# A nanobody interface with a DUF305 protein

The target was a DUF305 domain-containing protein from Solimonas: MKRISMLLAATLCAFGAFAADPLAQAPDQEFFDKAAVAGMFEVQSSEIALQLGSDPAIKSFAQMMVTDHSAANAKLKSLALAKGVMLPTGLDKDHQAKLEKLKAAKPGKEFDETYADLMEDGHDDAVQLFEKASKKAKDKDVQKLAAETLPTLKHHSEKAEKLDKKRVAP

The starting nanobody, numbered sequentially like the target: QVQLQESGGGLVQPGGSLRLSCAASGSTSGILNMGWYRQPPGKQREWVATIFASGLTIYADSVKGRFAISRDNAKNTVYLQMNDLKPEDTAVYYCNALTKDEESWGQGTQVTVSS

All structures and effects described here came from computation, and none was measured in an experiment.

## The edges of the interface

Round 1 tried Leu32→Arg + Ile58→Val, and the predicted effect was strongly negative. In the parent, the best design so far, CDR1's Leu32 lay against target Gln63, and CDR2's Ile58 against target Gln51 and Leu52. The variant could not be placed reliably, so its contacts were unknown. Added charge or a shortened hydrophobic side chain may have been responsible.

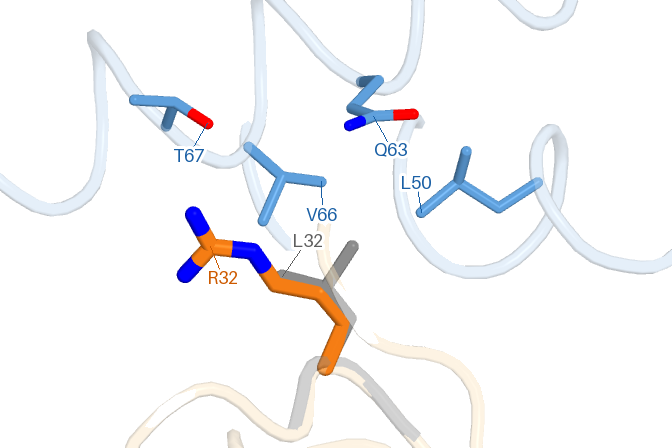
Leu32→Arg overlaid on the parent's pose near target Leu50, Gln63 and Val66, with the old side chain gray, the new one orange and target residues blue. Throughout, dashed lines are the polar contacts of just the one model drawn; the text goes by what most predictions agree on, which may be fewer bonds.

In round 2, Leu56→Asn + Lys100→Ala was predicted to diminish binding greatly, leaving no dependable binding geometry. CDR2's Leu56 had covered target Gln44 and Ile48, a job poorly suited to polar asparagine. CDR3's Lys100 had met target Gln63 through packing and a backbone hydrogen bond, and alanine would offer less packing surface.

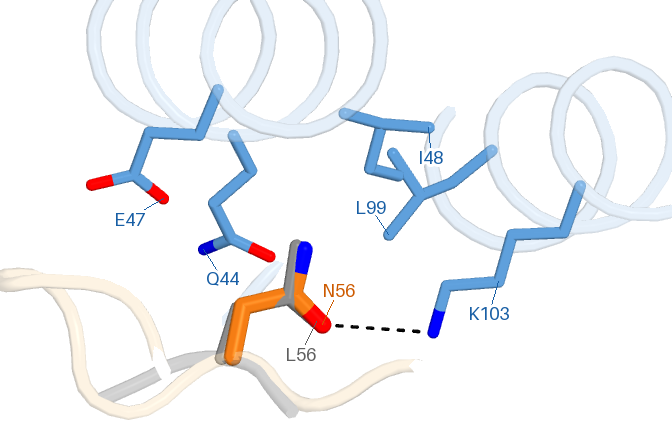
Leu56→Asn beside target Gln44, Glu47 and Ile48.

Round 3, Leu56→Asn + Lys100→Arg, was also expected to give a much weaker binder, and its position on the target was uncertain. Arginine preserved the length and charge of lysine, so suspicion fell on the shared asparagine, though it was never tested alone.

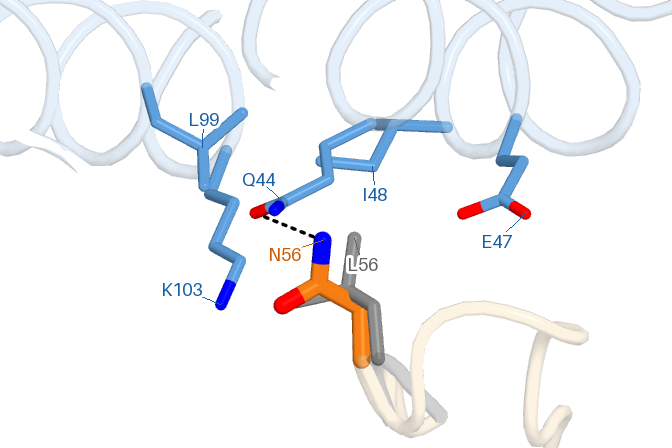
Leu56→Asn among target Gln44, Ile48 and Leu99.

## CDR2 and the target's Glu47

With Phe52→Tyr + Ser54→Tyr, the round 4 design was predicted to bind far more weakly. The parent's Phe52 rested on target Glu47, Ile48 and Gln51, while its Ser54 hydrogen-bonded to Glu47, partly through backbone. No trustworthy complex emerged. The ring at binder position 52 may have had no room for a hydroxyl, and tyrosine probably could not copy serine's short-range bonding.

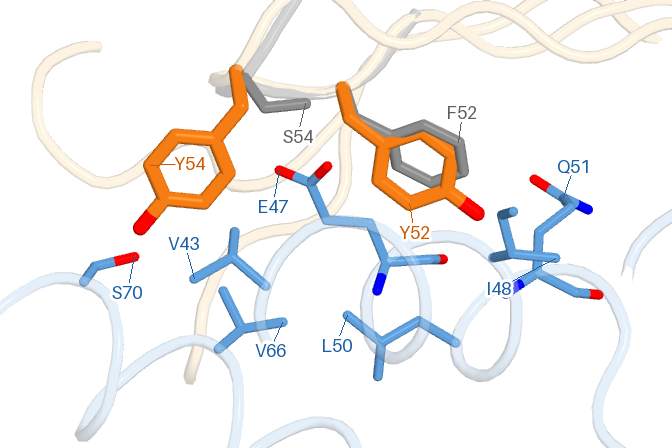
Phe52→Tyr + Ser54→Tyr on the parent's pose, with target Glu47, Ile48 and Gln51.

Round 5 combined Ser54→Tyr + Ile58→Phe, with a large negative predicted effect and no settled placement. Aromatic rings replaced both the small partner of target Glu47 and the branched side chain against target Leu52. Either could have crowded the interface.

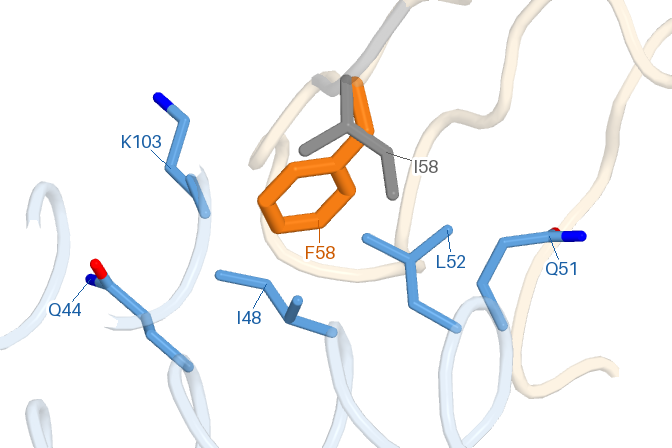
Ile58→Phe on the parent's pose, near target Gln51, Leu52 and Lys103.

Leu32→Ile + Ser54→Trp, in round 6, was predicted to diminish binding sharply, and the new contacts could not be established. Isoleucine only reshaped the side chain beside target Gln63. Tryptophan seemed the likelier problem, since it removed the serine hydroxyl facing target Glu47 and added considerable bulk.

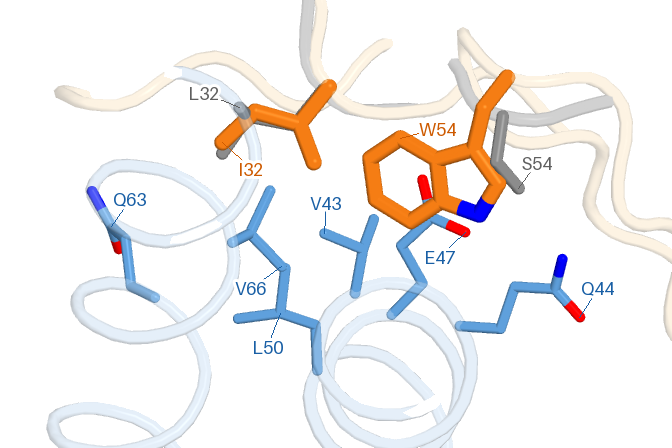
Ser54→Trp + Leu32→Ile on the parent's pose, with target Val43, Glu47 and Gln63.

Round 7 introduced Ala53→Leu + Leu56→Asn, and the variant was expected to be a far weaker binder. The parent's Ala53 had only grazed target Glu47, and with no reliable model, leucine's fit there remained unknown. Losing hydrophobic cover over target Ile48 would fit all the results with binder Asn56.

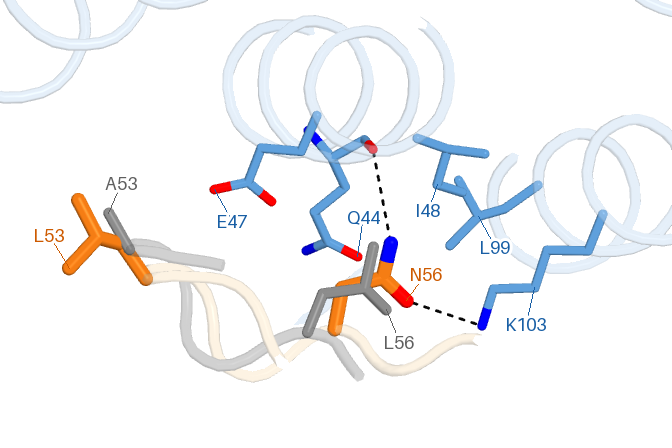
Leu56→Asn + Ala53→Leu near target Gln44, Glu47 and Ile48.

For Thr50→Ser + Phe52→Lys in round 8, the predicted effect was heavily negative and the docking uncertain. The parent's Thr50 had hydrogen-bonded to target Gln51, which serine could in principle also do. Lysine might seem a natural partner for target Glu47, but it would also bring charge close to hydrophobic Ile48, which may have been costly.

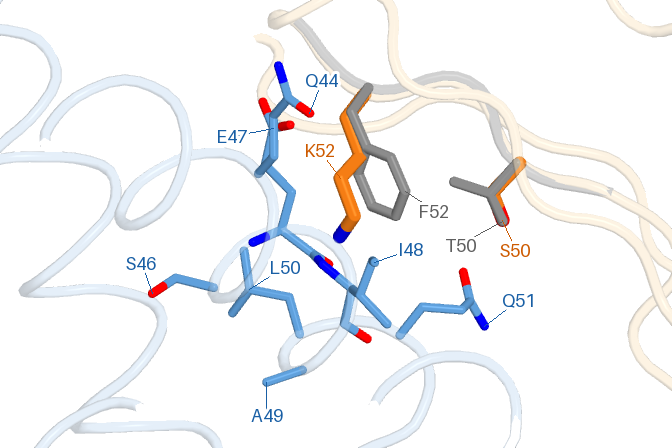
Phe52→Lys + Thr50→Ser on the parent's pose, with target Glu47, Ile48 and Gln51.

Round 9 made Phe52→Thr + Ala53→Ile, which was predicted to boost binding. The ring's contacts with target Ile48 and Gln51 disappeared, but binder Thr52 both touched and hydrogen-bonded to target Glu47. Binder Ile53 pressed against that glutamate, which alanine had scarcely reached.

Elsewhere, binder Asn33 gained a hydrogen bond to the backbone of target Glu47, while binder Thr50 and Leu56 gained packing against target Gln51 and Leu99, respectively. Binder Leu32 lost its close contact with target Gln63, and binder Lys100 its hydrogen bond there. A firmer hold around the glutamate apparently outweighed these losses, although neither edit could be credited alone. This design became the parent.

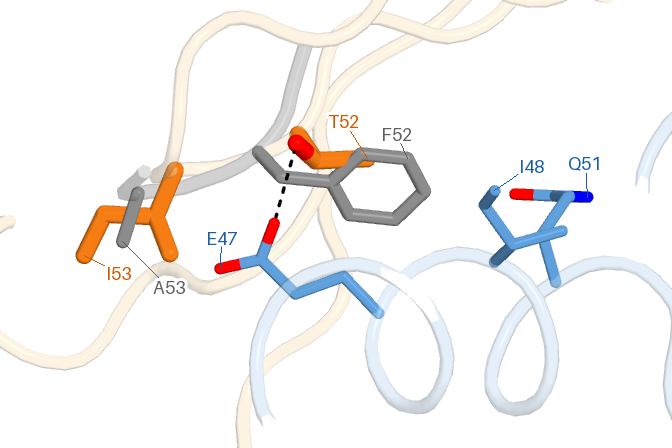
Phe52→Thr + Ala53→Ile with target Glu47, Ile48 and Gln51.

## The loops around the target's Glu47 and Leu50

In round 10, Leu32→Gly + Thr52→Ile was predicted to make the nanobody bind much more weakly, with no clear bound arrangement. The parent's Leu32 only brushed target Leu50 and Gln63, but glycine could have loosened CDR1. Isoleucine could supply neither threonine's hydrogen bond to target Glu47 nor the earlier phenylalanine's flat surface.

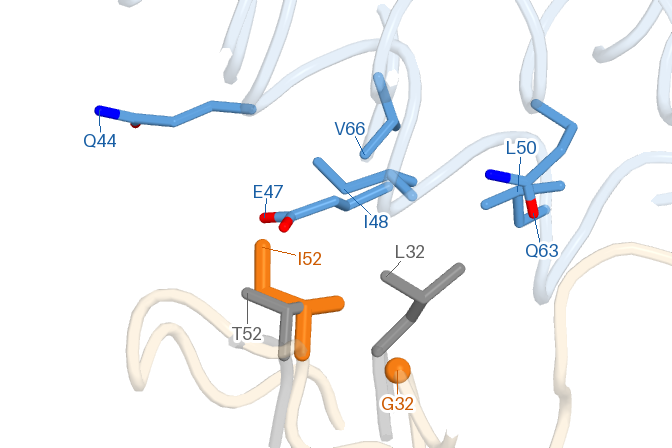
Thr52→Ile + Leu32→Gly near target Glu47, Leu50 and Gln63.

The predicted effect of round 11, Leu32→Pro + Leu98→Arg, was severely negative, and the complex was unresolved. In the parent, CDR3's Leu98 sat against target Leu50, a hydrophobic pairing that arginine would suit poorly. Proline may also have distorted CDR1.

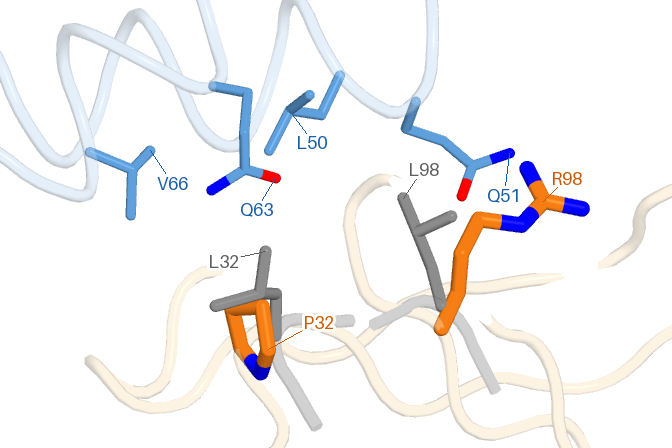
Leu98→Arg + Leu32→Pro with target Leu50, Gln51 and Gln63.

Round 12 tested Ser54→Ile + Leu98→Ile, giving what was expected to be a much weaker binder, again without a credible placement. The side chain facing target Leu50 stayed hydrophobic but changed shape. Like the aromatics before it, binder Ile54 lacked serine's small hydroxyl-bearing side chain for target Glu47, a plausible common cause.

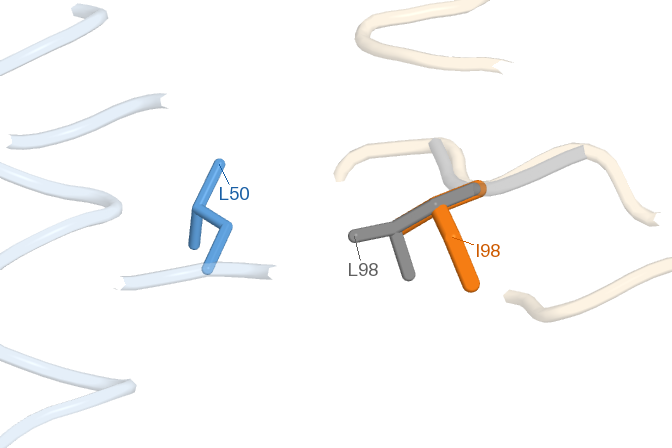
Leu98→Ile on the parent's pose, beside target Leu50.

Thr52→Val + Ile53→Arg was predicted to diminish binding steeply in round 13. Both original residues had contacted target Glu47, and their replacements could not be located with confidence. Valine has threonine's shape without its hydroxyl, so the lost hydrogen bond may have mattered. Offering the glutamate an arginine did not rescue the pair.

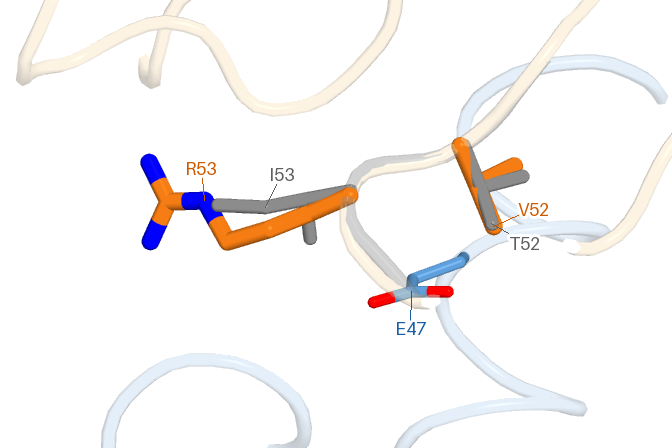
Thr52→Val + Ile53→Arg on the parent's pose, beside target Glu47.

Round 14 brought Thr52→Tyr + Ile58→Thr, and the design was predicted to bind far more weakly, its orientation undetermined. Tyrosine's hydroxyl lies much farther out than threonine's and may have missed target Glu47. The parent's Ile58 had nestled against target Gln51, Leu52 and Lys103, where smaller, polar threonine would probably fit less well.

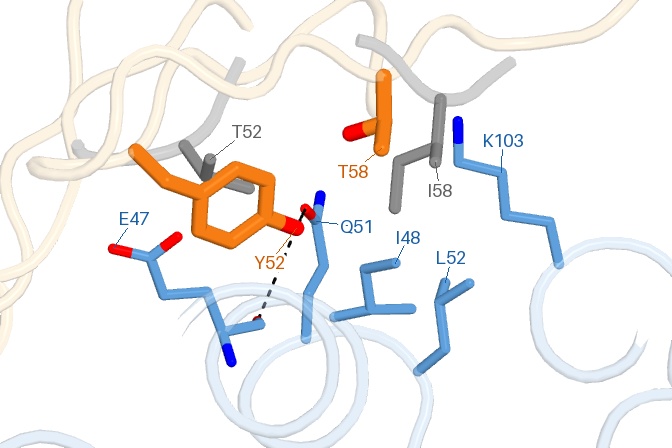
Thr52→Tyr + Ile58→Thr with target Glu47, Gln51, Leu52 and Lys103.

In round 15, Asn33→Tyr + Thr52→Phe was predicted to make the nanobody bind more tightly. Binder Tyr33 traded asparagine's hydrogen bond to the target Glu47 backbone for packing against target Leu50 and Gln51. The restored binder Phe52 gave up threonine's hydrogen bond and again spanned target Glu47, Ile48 and Gln51.

Binder Leu32 and Lys100 regained their hold on target Gln63. Meanwhile, binder Ile53, Leu56 and Leu98 lost their packing against target Glu47, Leu99 and Leu50, respectively. Broad aromatic coverage of the helix may have been worth more than the surrendered contacts. Both edits were kept.

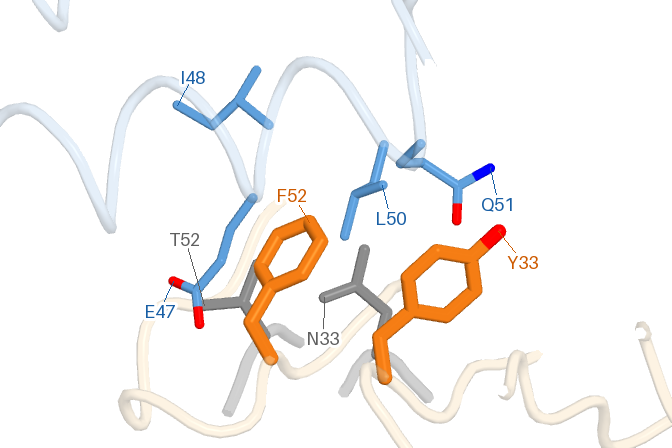
Thr52→Phe + Asn33→Tyr with target Glu47, Ile48, Leu50 and Gln51.

## The whole interface

The round 15 design was the best overall. It differed from the start only by Asn33→Tyr + Ala53→Ile, had a confidently modelled interface, and was expected to be a far stronger binder than the starting nanobody.

Its sequence was: QVQLQESGGGLVQPGGSLRLSCAASGSTSGILYMGWYRQPPGKQREWVATIFISGLTIYADSVKGRFAISRDNAKNTVYLQMNDLKPEDTAVYYCNALTKDEESWGQGTQVTVSS

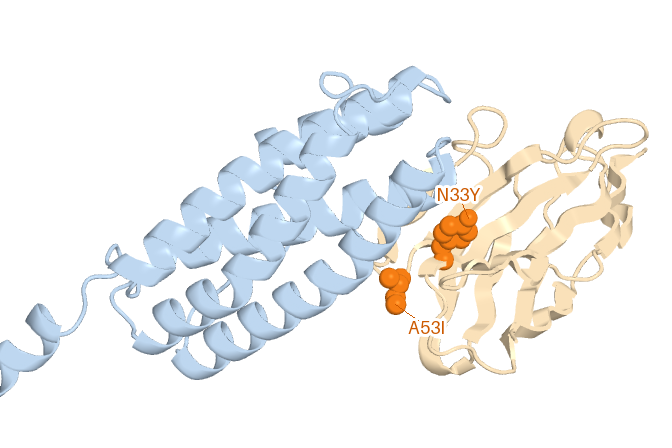
The final complex, with the target pale blue, the binder pale orange and the side chains that differ from the start as orange spheres.

The predictions favored a binder that covered the target helix from Gln44 to Leu52 and reached Gln63. Target Gln51 was the hub, hydrogen-bonded by binder Tyr37 and Thr50 and surrounded by binder Tyr33, Trp47, Phe52 and Ile58. Small, polar Ser54 on the binder suited target Glu47. Binder Leu56 and Ile58 supplied aliphatic cover for target Ile48 and Leu52, while binder Leu32 and Lys100 held target Gln63. Binder position 52 accepted either phenylalanine for packing or threonine for hydrogen bonding, each seen with isoleucine at 53 in an improved design.

Because edits always came in pairs, the warnings applied to combinations. The predictions disfavored those that put bulk at binder position 54, asparagine at 56 or other residues at 52, and those that replaced binder Leu32, Ile58 or Leu98. No pair that added a positive charge was favored, even beside the target's glutamate.